Side-chain preferences of a minibinder against a MarR family regulator

The starting design is a 77-residue minibinder whose two helices lie against a largely helical surface of its target, a MarR family DNA-binding transcriptional regulator from Pseudomonadota. All structures and changes in binding described here are computed, and none has been measured.

Target sequence: MSSPCYCKNLRDFTRKMTAIYDAELDAYGINIAQYSLMRLVINNSPVSLTRLGDIAGLDRSTVGRNVTVLARQGWLQVDRDGMDKRQQQVSITPEGEALIREAFPAWQRCQHIIEERLGADNVRALQHIFHQI

Starting design: SREDRIRAYRAAMRIARRRWATAKREQQRVLRRLDRSDDDDDRDALRARIEELNEEMDAAYYTYLTAYDLLKQTLNQ

Computed backbone of the complex, before any changes:
Amino acid sequence: MSSPCYCKNLRDFTRKMTAIYDAELDAYGINIAQYSLMRLVINNSPVSLTRLGDIAGLDRSTVGRNVTVLARQGWLQVDRDGMDKRQQQVSITPEGEALIREAFPAWQRCQHIIEERLGADNVRALQHIFHQI
Amino acid sequence: SREDRIRAYRAAMRIARRRWATAKREQQRVLRRLDRSDDDDDRDALRARIEELNEEMDAAYYTYLTAYDLLKQTLNQ
């Protein structure tokens, strides 16, 4: 018996999971990708765009666009090194930090929804395999 | 007692901040190794370690927020 395409199924699963998080976070004007990027900035600040891309697993153009959007909202700050543009430093603003703090219960609700839908055994299995690929 | 709880919450906050700082220092070390690595398998392992350290820092942050909220509630009693 043939197996279904693992890649397609995982992409479909990821899309469904993302939709759950995005729906809860929409009230705060952010999606899960933005929430996650701001959390990475909180943990690593101050951090260059190049370094943030390495941490987030995003190429420099993608991380740059994502940071620009969040900076326009006033949630991230980009401080240019006057001498070297490649060393732009990204940090969280007080407004961005407050937004993440306010959104945290919504993120927790999503964690709970996933745990209930998958069950403890399946959540544990996912946690076990997250780093195998 | 109330005073014992206040001391416990403040201690939990200090411990969480130390956990966070320790994980951050380790991540900076891992990032420096990533900068020097040209091997794809080594780079993948280093990225996985970075993810684990971000999870540790997030866990410490959650612990800090929980203790802070409990401290505020207790001080308002």

From the binder's first helix, W20 and K24 meet target residues N43 to S45, while L31 and D35 reach target R51 and I55. The second helix runs from target H131, past N44, N43 and R39, to R101, F104 and W107. Each mutant is built on, and compared with, the best design so far, called the parent.

1. With D58N, predicted binding is weaker. Binder D58, in the second helix, forms a salt bridge with target R39 and a hydrogen bond with target N43. Asparagine has a similar shape but no charge, and the mutant cannot be placed reliably, suggesting that this parent relies on the ion pair.

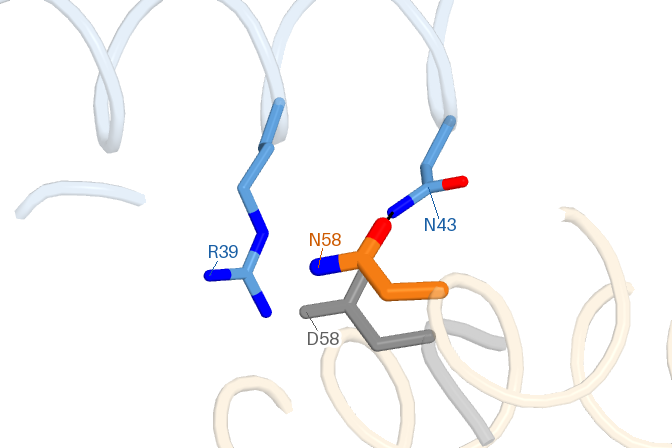
D58N beside target R39 and N43, with the old side chain in gray, the new in orange and target residues in blue. Here and below, any dashes link polar atoms that lie close in one sampled model; the text goes by what most predictions agree on, which may be fewer bonds.

2. D58A is predicted to be strongly deleterious, and the pose is uncertain. Alanine offers neither a charge for target R39 nor a hydrogen-bonding group for target N43, which may explain why it fares worse than asparagine.

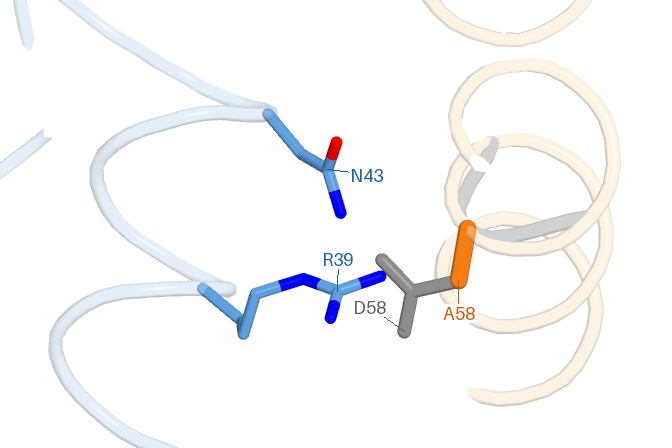
D58A laid onto the parent's pose, with target R39 and N43.

3. K24M makes predicted binding much weaker. The first-helix lysine rests against target N44 and hydrogen-bonds to the backbone of target S45. Methionine is similarly long but lacks the amino group, a likely reason that no dependable binding mode emerges.

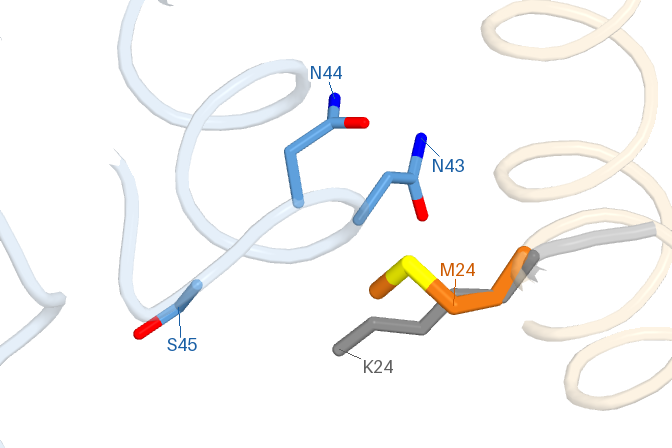
K24M superposed on the parent's pose, near target N43, N44 and S45.

4. L65V is predicted to be deleterious. Leucine in the second helix lies against target R101 and F104, whereas valine reaches only R101. The shorter side chain appears to give up useful nonpolar contact with the aromatic ring.

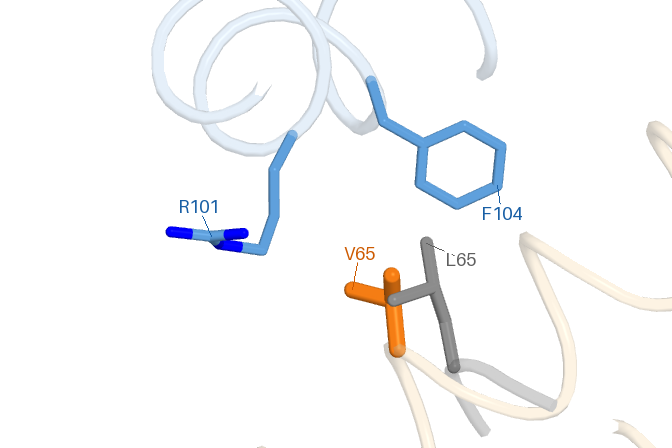
L65V with target R101 and F104.

5. R47K leaves predicted binding essentially unchanged, and the parent stays. Binder R47 only grazes target D54, and lysine finds no lasting partner, so little seems at stake. Elsewhere, binder W20 gains contact with target I42 as binder N54 loses target L40.

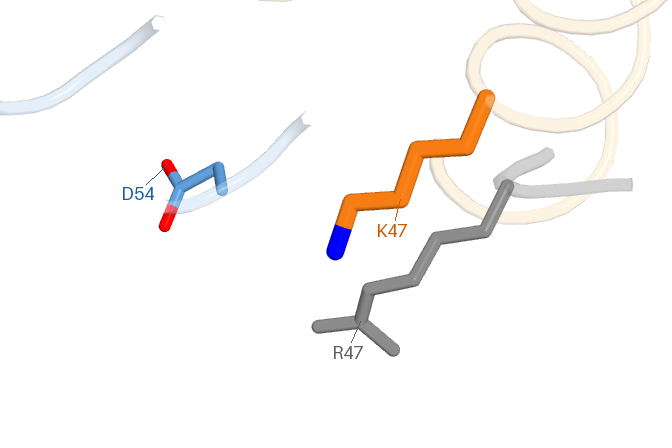
R47K near target D54.

6. R36D is predicted to be neutral and is not retained. Neither side chain at this first-helix position touches the target consistently, which probably explains why a charge reversal is tolerated.

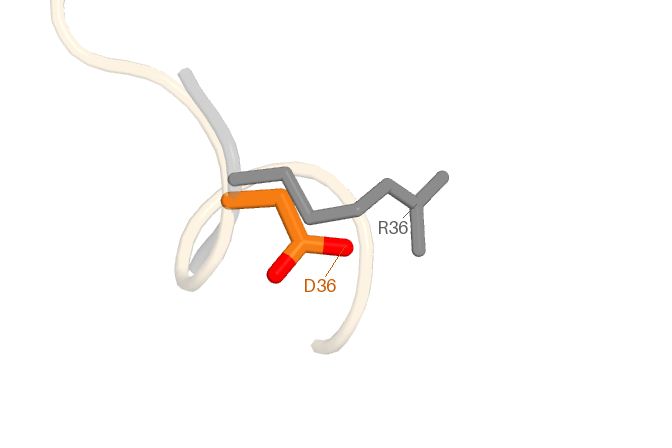
R36D, with the parent laid onto the mutant's pose and no target residue close enough to draw.

7. For Y61N, predicted binding is weaker and the placement doubtful. The second-helix tyrosine lies against target R39. An aromatic ring gives arginine a broad surface to rest on, which a small amide presumably cannot supply.

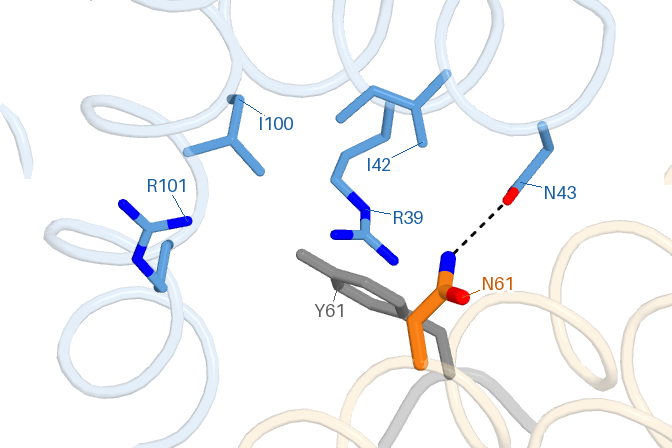
Y61N among target R39, I42, N43, I100 and R101.

8. R47I+E52N+L65R is predicted to be deleterious. Binder I47 remains marginal to target D54, and N52 only brushes target H131, against which glutamate had packed. Binder R65 keeps contact with target R101 and F104 and adds a hydrogen bond to the R101 backbone. Other contacts form, including a salt bridge from binder R43 to target D54, while binder W20 stops packing on target N43. Placing one arginine beside another may be costly, but no mutation is isolated.

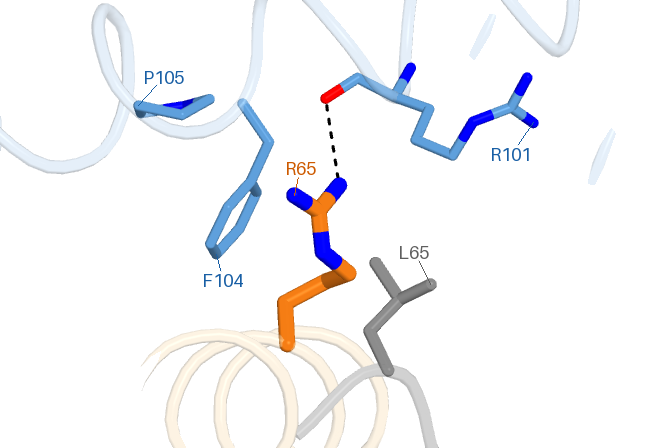
L65R with target R101, F104 and P105.

9. Predicted binding is far weaker for K24A+E52D+N54Y, whose pose is unresolved. In the parent, these positions contact target N44 and S45, H131, and L40 and N44, respectively. Losing the lysine could suffice, given mutant 3, although the shortened acid or bulky tyrosine may contribute.

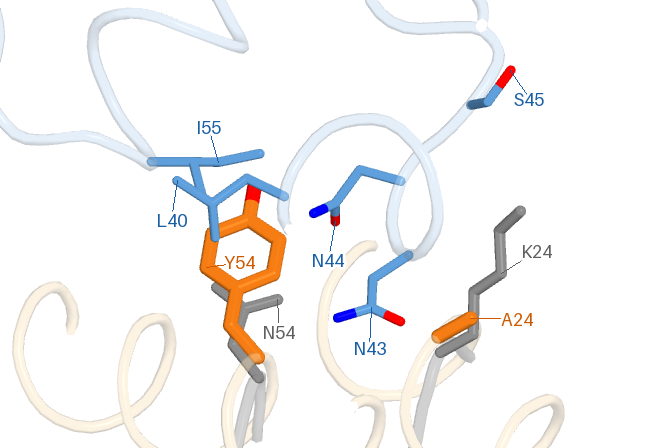
N54Y and K24A laid onto the parent's pose, with target L40, N43, N44, S45 and I55.

10. Q28Y has no appreciable effect on predicted binding, so glutamine stays. It lightly touches target N44 from the first helix, and tyrosine makes no persistent contact. Binder K24 gains a hydrogen bond to the target N43 backbone without evident benefit.

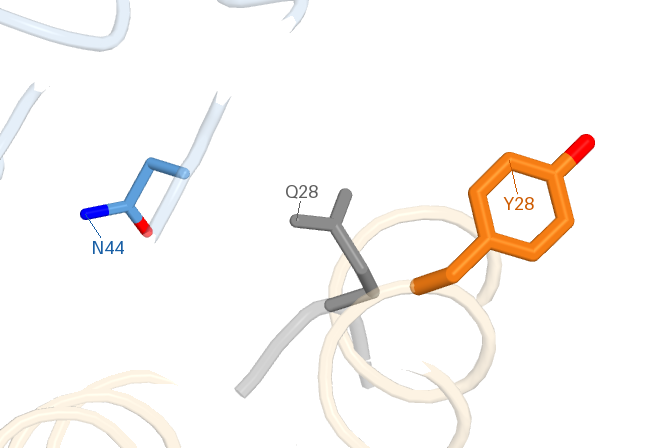
Q28Y near target N44.

11. Y62K is predicted to be highly deleterious. This second-helix tyrosine nestles against target R39, F104 and W107, and its replacement leaves no trustworthy pose. Lysine probably suits the site poorly because it removes a ring from aromatic neighbours and brings positive charge toward an arginine.

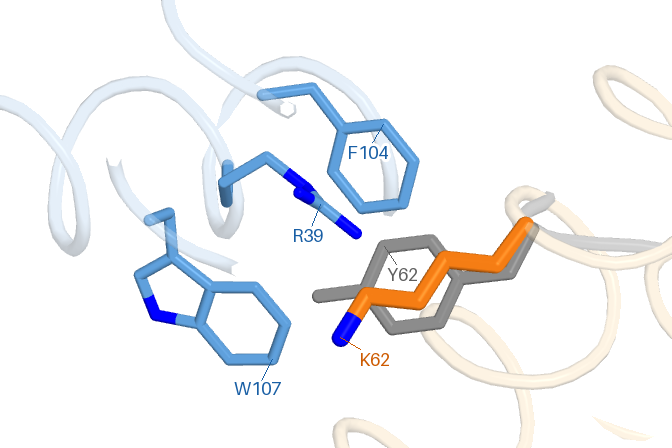
Y62K superposed on the parent's pose, with target R39, F104 and W107.

12. E51K is predicted to be beneficial, and the mutant becomes the parent. The second-helix glutamate's hydrogen bond to target H131 gives way to a glancing contact with target F130, which hardly explains the gain. The benefit may be indirect: binder K24 and Q27 now hydrogen-bond to the target N43 backbone and Q27 packs against target N44, although binder W20 loses its packing on N43.

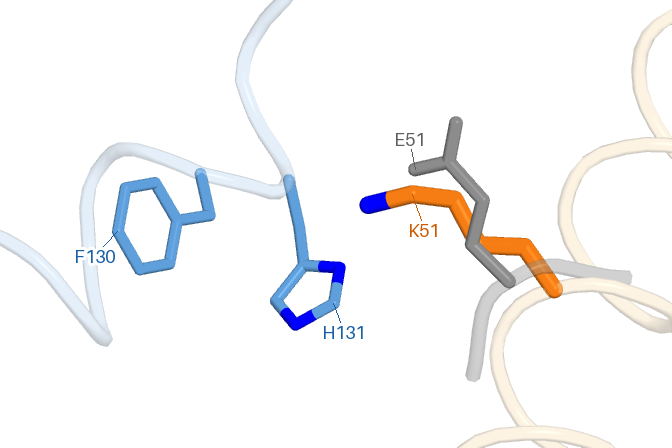
E51K with target F130 and H131.

13. With Q27N, predicted binding is stronger, and the mutation is kept. The shorter amide retains glutamine's hydrogen bond to target N44 but gives up the packing there and the bond to the target N43 backbone. Binder K24 switches from that backbone to target I42. The first helix may sit more comfortably, though the contacts alone do not show why.

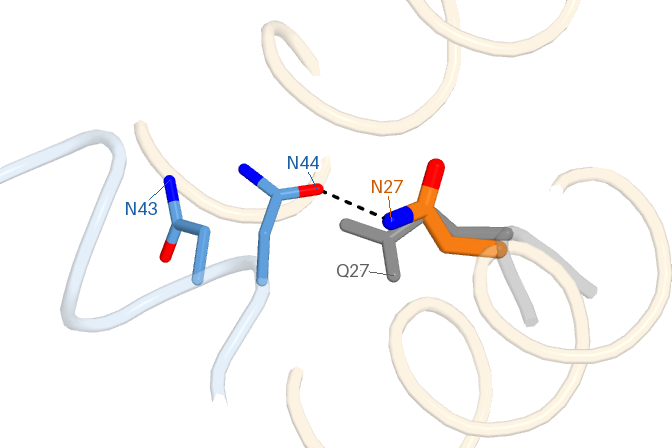
Q27N beside target N43 and N44.

14. L31W strengthens predicted binding and is carried forward. Like leucine, tryptophan packs against target R51 and I55, and its broad ring plausibly covers them better. Along the second helix, binder Y61 gains target I42, Y68 meets target R101, and K72 forms a salt bridge with target E102.

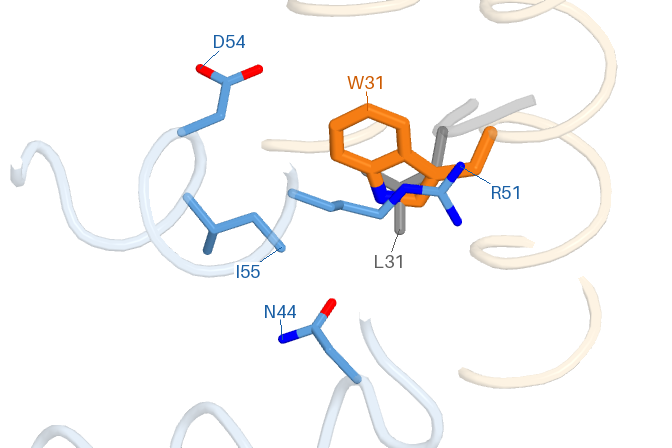
L31W with target N44, R51, D54 and I55.

15. D42E+N54S+D58N is predicted to be beneficial, giving a new parent. Binder position 42 has no regular partner before or after, and S54 abandons the hydrogen bond to target N44. Binder N58 exchanges the salt bridge with target R39 for a hydrogen bond to target N43. Binder Y61, Y64 and L65 gain target E97, R101 and I100, respectively, while binder R47 loses a salt bridge to target D54. Since D58N alone was unfavorable in mutant 1, its effect seems to depend on context, and no single mutation can be credited.

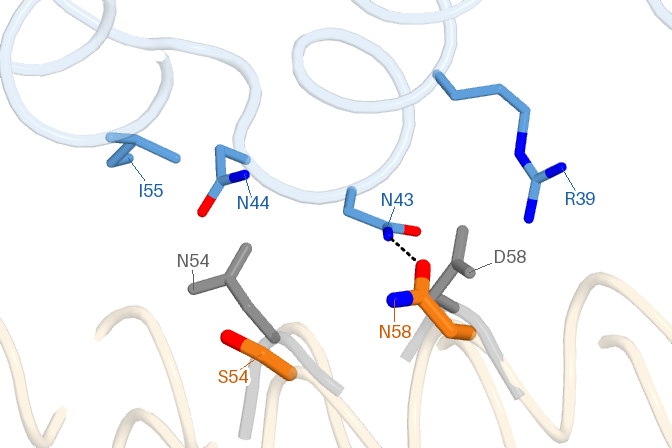
D58N and N54S with target R39, N43, N44 and I55.

16. K24M, in this background, makes predicted binding much weaker, and the parent stands. Lysine hydrogen-bonds to the backbones of target I42 and S45 and packs against target N43, whereas methionine merely skims target R39. The binder shifts, and its W20, N27 and Q28 lose their hydrogen bonds to target N43, N44 and S45. The lysine appears to anchor this whole network.

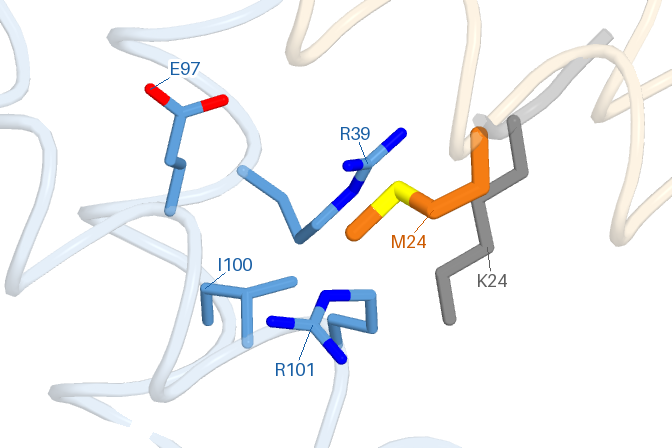
K24M, with the parent laid onto the mutant's pose, near target R39, E97, I100 and R101.

The best design is mutant 15, which carries Q27N+L31W+D42E+E51K+N54S+D58N. Its interface is modelled with confidence, and its predicted binding is much stronger than that of the starting design.

Final design: SREDRIRAYRAAMRIARRRWATAKRENQRVWRRLDRSDDDDERDALRARIKELSEEMNAAYYTYLTAYDLLKQTLNQ

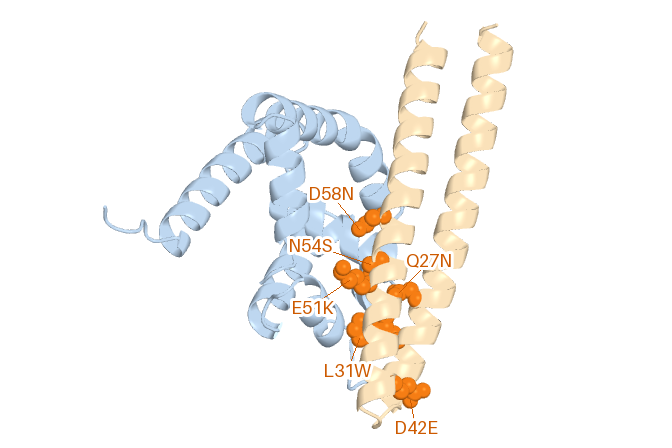
The final complex, with the target in pale blue, the binder in pale orange and side chains that differ from the start as orange spheres.

The predictions favor a binder that satisfies the polar groups of target I42 to S45, using lysine at position 24 and a short amide at 27, supported by W20 and Q28. They favor tryptophan at binder position 31 over target R51 and I55. On the second helix, they favor tyrosines at 61 and 62 and leucine at 65 against target R39, I42, I100, R101, F104 and W107. Binder position 58 suits a polar group near target R39 and N43: aspartate in the starting context, with asparagine accommodated in the final combination. Salt bridges from binder R17, D35 and K72 to target E97, R51 and E102 border the final interface, though none is tested directly, and lysine is preferred to glutamate at binder position 51. The changes to avoid are removing the amino group at 24, cutting 58 back to alanine, replacing the rings at 61 or 62 with small polar or positively charged groups, and shortening the side chain at 65.